# Mutating a minibinder against an anti-sigma factor antagonist

The starting design is a 74-residue minibinder aimed at an anti-sigma factor antagonist from Planotetraspora. All structures here are models, and every effect on binding comes from a calculation rather than an experiment.

Target sequence: MELLNVTVEPAHQQVTVRVRGEIDIATADHLQHILDAALQEAQVSRLEVDMSGVRFMDCSGLRALLHAKERLEKDGGTITLVNLTPQVDRVLSILGFDHSLSHNLLDSKA

Starting binder: PSEEEYRRAVRSINYLLRELGLPKEERKAKIKELVEAIRDGELDPRLFQGLGSDKVDEENRQIWREIKEELEAQ

Predicted starting complex, target first:
């Protein structure tokens, strides 16, 4: 059994990526490479990442997802995460991210 | 959680938030919220491993010291 299993399902201007396993320092680069490849193959306007099979993700995993978001946004695309575990969802919320990894930095100053 | 687990969390979170461009005041505030959640058993500190290096970072040490002092004063 692989430490990380990723399924890429392309569709009409959208790619759905289903992730199973653990996303940590040992696997995050693999996920990042798969996402990069999926985003290069076609004009992708939406990337949906199904996290239902992910019960553990550390900060290296989050960094890989943010990398994919940055690439999509260069071309006006978006990312959406679905089925996050409660702990991951809470970490995103505290850091100020929504499920599209958009950052509400800031109400800090106008 | 051990002192070392907290320090690793601070290091990893601060690294991520610095890459996002958050100013220090906002980084410290977010880190404190996460440290409180770890302390209260609401978050697993292992979620905050894997970023940053072995290098001593004075900012990380200062942030952790300030957070500890603030939590002890509650």
């Amino acid at each position: 059994m692989e430490l990380l299993n990723v399924t890429v399902e392309p569709a009409h201007q959208q790619v759905t990526v289903r992730v199973r396993g653990e996303i940590d320092i040992a696997t995050a680069d693999h996920l990042q490479h798969i996402l990069d490849a999926a985003l290069q193959e076609a004009q992708v306007s939406r990337l949906e990442v199904d996290m239902s099979g992910v019960r553990f993700m550390d900060c290296s995993g989050l960094r890989a997802l943010l990398h994919a978001k940055e690439r999509l946004e260069k071309d006006g695309g978006t990312i959406t995460l679905v089925n996050l575990t409660p702990q991951v969802d809470r970490v995103l919320s505290i850091l100020g991210f929504d499920h599209s990894l958009s950052h509400n930095l800031l109400d800090s100053k106008a | 959680p051990s002192e070392e687990e907290y320090r690793r969390a601070v290091r990893s979170i601060n690294y991520l938030l610095r890459e996002l461009g958050l100013p220090k005041e906002e980084r410290k505030a977010k880190i404190k919220e996460l440290v409180e959640a770890i302390r209260d058993g609401e978050l697993d500190p292992r979620l905050f491993q894997g970023l940053g290096s072995d290098k001593v970072d004075e900012e990380n040490r200062q942030i952790w010291r300030e957070i500890k002092e603030e939590l002890e004063a509650q």

The binder meets the target with two helices and a long loop. Its first helix lies against target C59, L62, R63, L95 and F97, with a salt bridge from binder E19 to R63. Its second helix covers target I94 and L95, and the loop runs past target R90, Q87, F56 and C59.

Each step mutates the parent sequence, meaning the best design so far, and is compared with it. Mutated positions always belong to the binder.

## Step 1: Q49F

Q49, in the long loop, only grazes target D58, C59 and S60. With phenylalanine here, predicted affinity is about the same, and the parent stays. F49 forms a backbone-to-backbone hydrogen bond with C59, which needs no particular side chain.

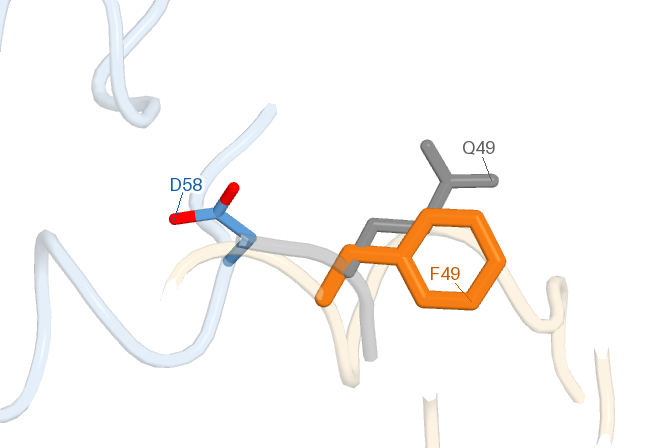
Q49F beside target D58, with the old side chain in gray, the new one in orange and target residues in blue. Dashes in these pictures mark polar contacts in a single prediction; the discussion ignores those that don't recur across predictions.

## Step 2: L17V and L34K

L17 in the first helix rests on target L95, and L34 in the second touches I94 and L95. The double mutant ranks far worse and is dropped. It has no reliable modelled pose. Shortening one leucine and charging the other probably spoils a hydrophobic patch, though their effects can't be separated.

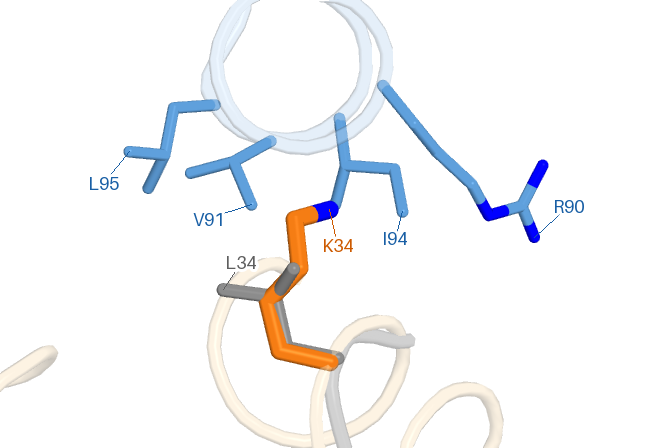
L34K near target R90, V91, I94 and L95, with the variant laid onto the parent's pose.

## Step 3: E42R

Loop residue E42 forms a salt bridge with target R90. Reversing its charge leaves computed binding roughly level, so the parent is retained. A backbone hydrogen bond to R90 replaces the bridge, suggesting that the charge pair is dispensable.

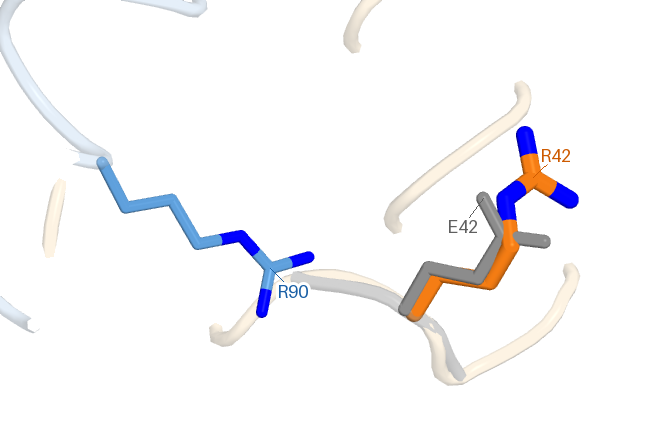
E42R and target R90, with the old binder laid onto the new pose.

## Step 4: L16W

L16 sits in the first helix against target L62. The tryptophan variant is predicted to bind more weakly and is set aside. W16 touches target C59 and L95 instead, while binder Y15, L34 and R46 each lose a contact. The large ring seems to disturb the surrounding fit.

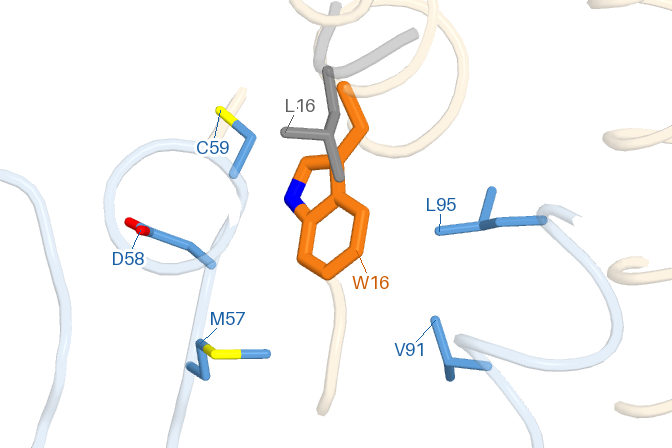
L16W among target M57, D58, C59, V91 and L95, with the old binder laid onto the new pose.

## Step 5: E26R and F48D

E26, in the second helix, has no lasting target contact, while loop residue F48 leans on target V91. Computed binding goes down, and neither mutation is kept. R26 just brushes target L105, and D48 holds no contact. Putting a charge beside hydrophobic V91 is a plausible cost, but it isn't tested alone.

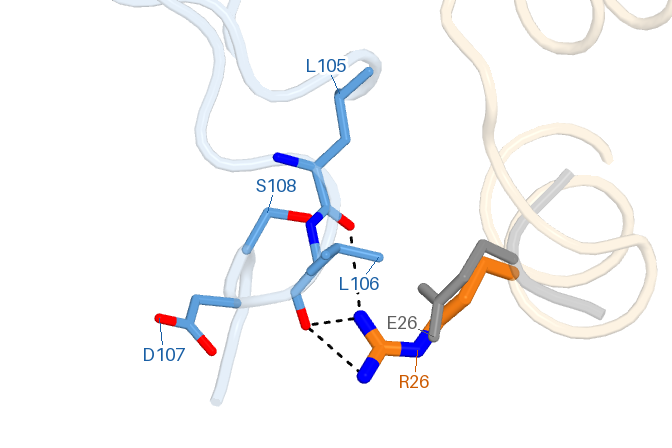
E26R near target L105, L106, D107 and S108.

## Step 6: L16A and L20F

In the first helix, L16 touches target L62 and L20 touches F97. This pair ranks worse, leaving the parent in place. F20 reaches target H103 as well as F97, but A16 loses hold of the target. Taken with step 4, this hints that position 16 suits a medium-sized side chain, although F20 may share the blame.

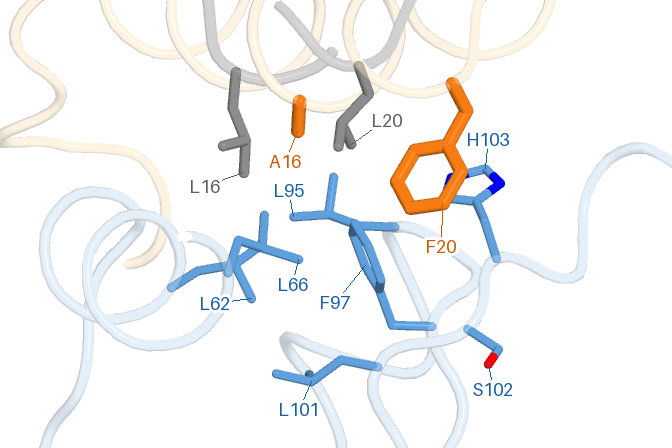
L20F and L16A with target L62, L66, L95, F97, L101, S102 and H103.

## Step 7: D44N

D44 lies in the loop, faintly touching target Q87. Swapping acid for amide makes little difference to predicted affinity, and D44 stays. N44 has no steady contact, so the charge appears to matter little in this parent.

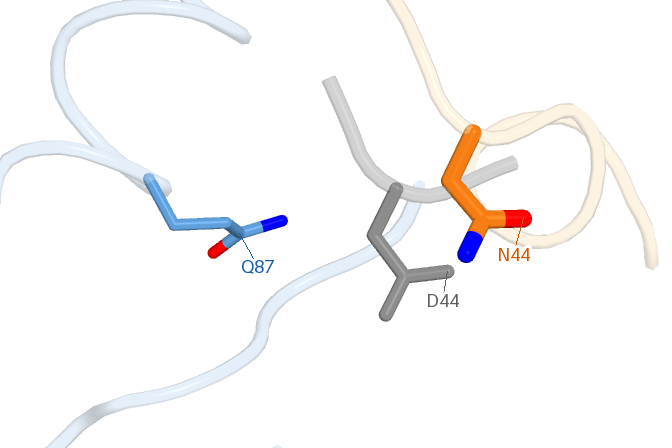
D44N beside target Q87.

## Step 8: L20I

L20, near the end of the first helix, contacts target F97. With isoleucine, the design is predicted to bind more tightly and becomes the new parent. I20 keeps F97 and adds target H103 and L106. The side chain is the same size but branches closer to the backbone, which probably fits this largely hydrophobic corner better.

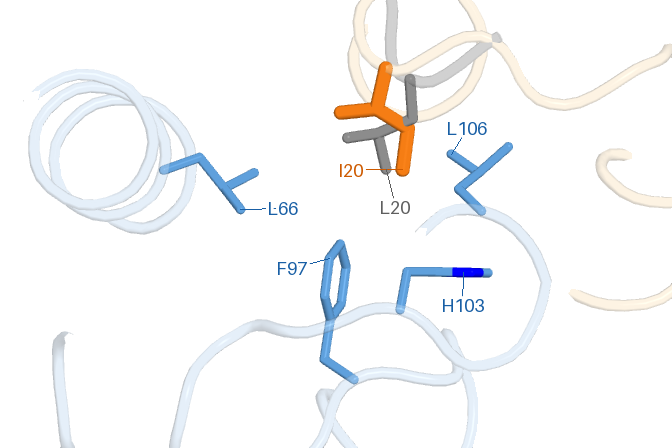
L20I among target L66, F97, H103 and L106.

## Step 9: A37L

A37, in the second helix, is at the fringe of target R90. The leucine variant ranks about the same and is not adopted. L37 finds no stable contact, so its extra bulk apparently has nothing to cover.

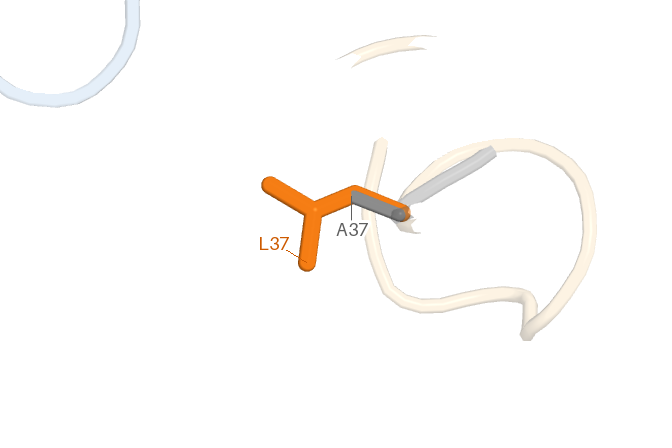
A37L, with the old binder laid onto the new pose and no target residue close enough to draw.

## Step 10: L47N

Loop residue L47 lies against target F56 and Q87, and its backbone hydrogen-bonds to that of C59. Predicted affinity is higher with asparagine, and L47N joins the parent sequence. N47 hydrogen-bonds to target Q87 and the backbone of M57, and touches V91. An amide can both donate and accept hydrogen bonds, so it likely satisfies polar groups that leucine could only cover. The gain comes even though the E42 salt bridge to target R90 is lost.

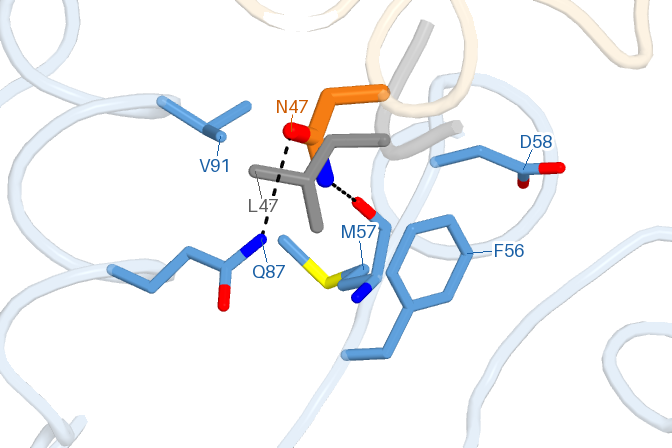
L47N with target F56, M57, D58, Q87 and V91.

## Step 11: G21V

G21, just past the first helix, skims target L106. Computed binding hardly moves with valine, so the glycine remains. V21 also only skims L106, suggesting that this position is peripheral.

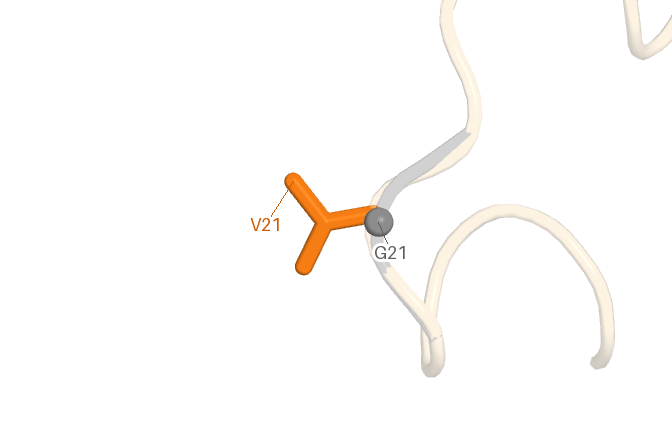
G21V, with no target residue close enough to draw.

## Step 12: G50D

Loop residue G50 makes light contact with target I25, D58 and S60. The aspartate variant ranks far worse and is discarded. D50 only grazes I25, and contacts shift along the binder's first helix. The loop may need glycine's flexibility, or the new acid may be repelled by target D58. The contacts don't settle which.

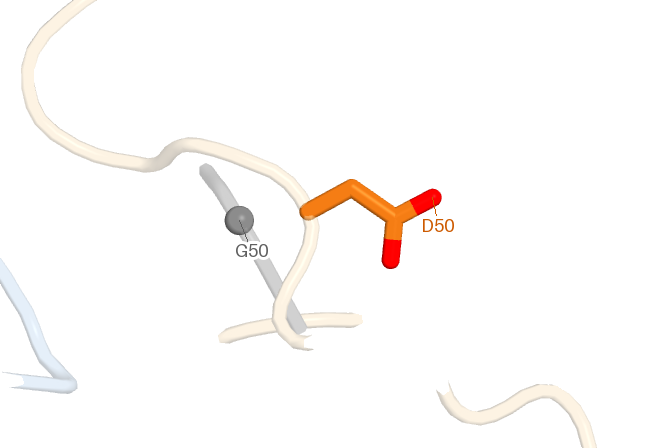
G50D, with the old binder laid onto the new pose and no target residue close enough to draw.

## Step 13: I13A and F48V

I13 in the first helix touches target L95, and F48 now contacts C59, V91, I94 and L95. Computed binding goes up, and both mutations are carried forward. The smaller side chains scarcely reach the target, but binder L17 now meets L95, L43 meets V91, and E42 regains its bridge to R90. Trimming may let these neighbours settle closer, though neither mutation can be credited alone. Unlike the aspartate in step 5, valine keeps position 48 nonpolar.

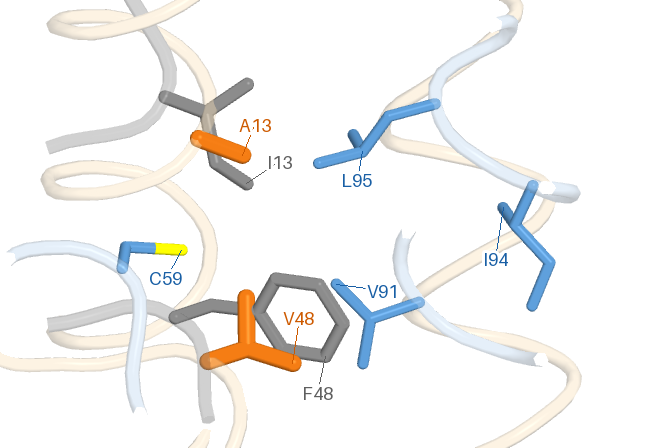
F48V and I13A near target C59, V91, I94 and L95.

## Step 14: L17F and L51M

L17 rests on target L95, while loop residue L51 spans C59, S60 and R63. Predicted affinity is lower for the pair, so both leucines stay. F17 only brushes target L95 and H103, and M51 gives up S60. Either looser fit could account for the drop.

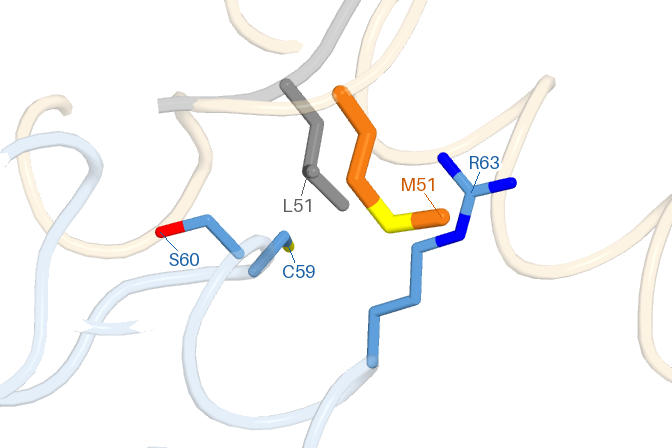
L51M against target C59, S60 and R63.

## Step 15: E26W and D44K

In this parent, E26 touches target L105, and D44 makes a backbone hydrogen bond to Q87. The variant is predicted to bind much more weakly and is not kept. W26 still touches L105, but K44 loses Q87 and just grazes F56. Binder N47 also loses its bond to the M57 backbone. A disturbed loop is a likely cause, though the tryptophan may contribute.

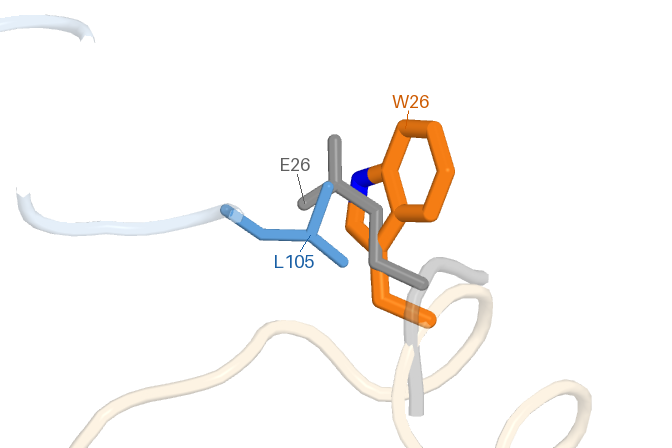
E26W beside target L105.

## Step 16: Q49H

Q49 now hydrogen-bonds to target C59, backbone to backbone. Histidine ranks about level with it, and the parent is unchanged. H49 keeps the same bond. As in step 1, the side chain seems to count for little.

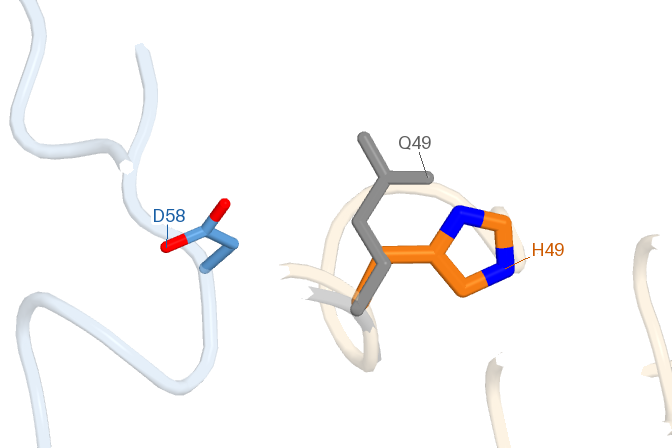
Q49H beside target D58.

## Step 17: E33M and L51F

E33, in the second helix, lightly touches target I94, and L51 covers C59, S60 and R63. Computed binding falls sharply, and the pair is dropped. M33 sits against I94. F51 keeps S60 and R63, adding I25 and a backbone hydrogen bond to S60, but leaves C59. Binder D44 also loses its bond to Q87. The ring may displace the loop, although M33 could be involved too.

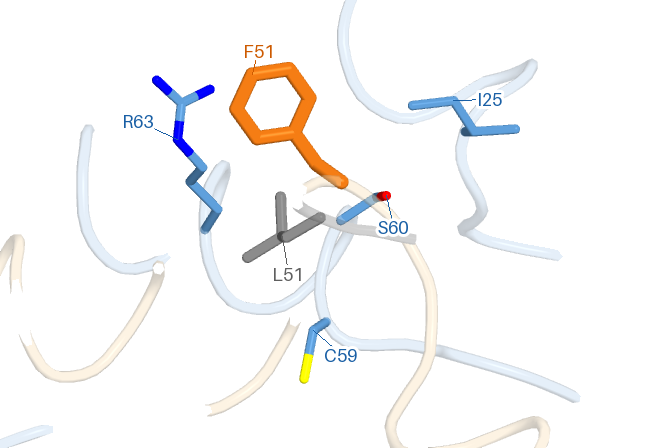
L51F among target I25, C59, S60 and R63.

## Step 18: N47D

N47 hydrogen-bonds to the backbone of target M57. With aspartate, predicted affinity is far lower, so asparagine stays. D47 bonds to target Q87 but not M57, and binder D44 loses its own bond to Q87. Aspartate has nearly the same shape, yet its side chain cannot donate a hydrogen bond and brings negative charge near target D58. Both differences probably hurt.

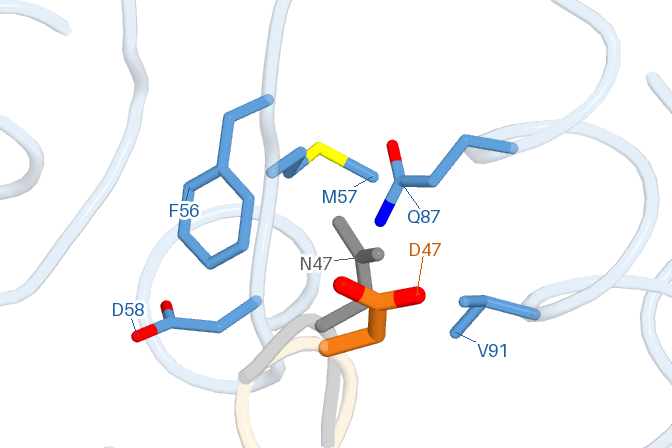
N47D with target F56, M57, D58, Q87 and V91.

## Step 19: L34Y

L34 covers target I94 and L95 from the second helix. The tyrosine variant ranks worse and is not adopted. Y34 keeps both contacts and reaches target C59, but binder L17 loses L95, and the D44 and N47 hydrogen bonds disappear. The larger ring seems to gain its reach by crowding its neighbours.

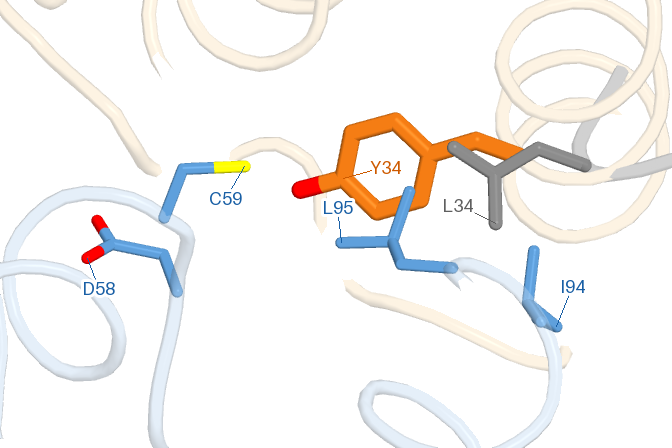
L34Y near target D58, C59, I94 and L95.

## The resulting design

The best design is the parent from step 13, carrying I13A, L20I, L47N and F48V. It ranks far better than the starting design, and its interface is predicted with confidence.

Final binder: PSEEEYRRAVRSANYLLREIGLPKEERKAKIKELVEAIRDGELDPRNVQGLGSDKVDEENRQIWREIKEELEAQ

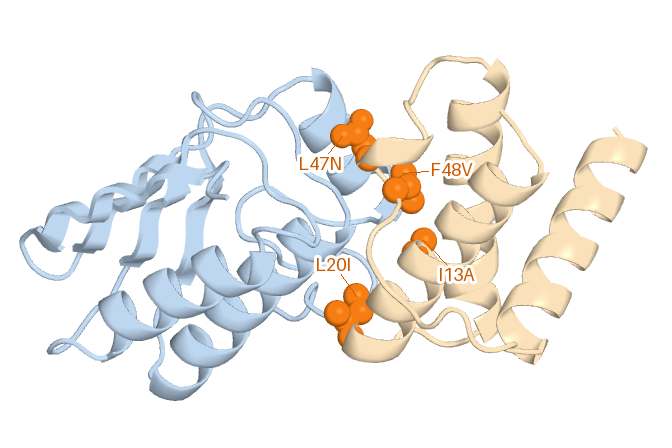
The final complex, with the target in pale blue, the binder in pale orange and side chains that differ from the start as orange spheres.

## What this target wants

The predictions favor medium-sized aliphatic side chains across the main interface. Binder L16 covers target L62, R63 and L66. L17 and L34 sit against L95, with L34 also reaching I94, and L51 spans C59, S60 and R63. At position 20, isoleucine is preferred to leucine against target F97, H103 and L106. Small nonpolar residues at 13 and 48 are favored as a pair.

The clearest polar preference is asparagine at 47, bonding to the target's M57 backbone. Binder E19 pairs with target R63 in both the starting and final models, but it was never mutated. Positions 21, 37, 42 and 49 tolerate the substitutions tried.

The models argue against aspartate at 47 or 50, and against large aromatic rings at 16 or 34. Evidence from paired mutations adds more tentative warnings: avoid rings at 17 and 51, charges at 34 and 48, and the combination of W26 with K44. On this surface, extra bulk tends to lower predicted affinity when it unsettles neighbouring contacts.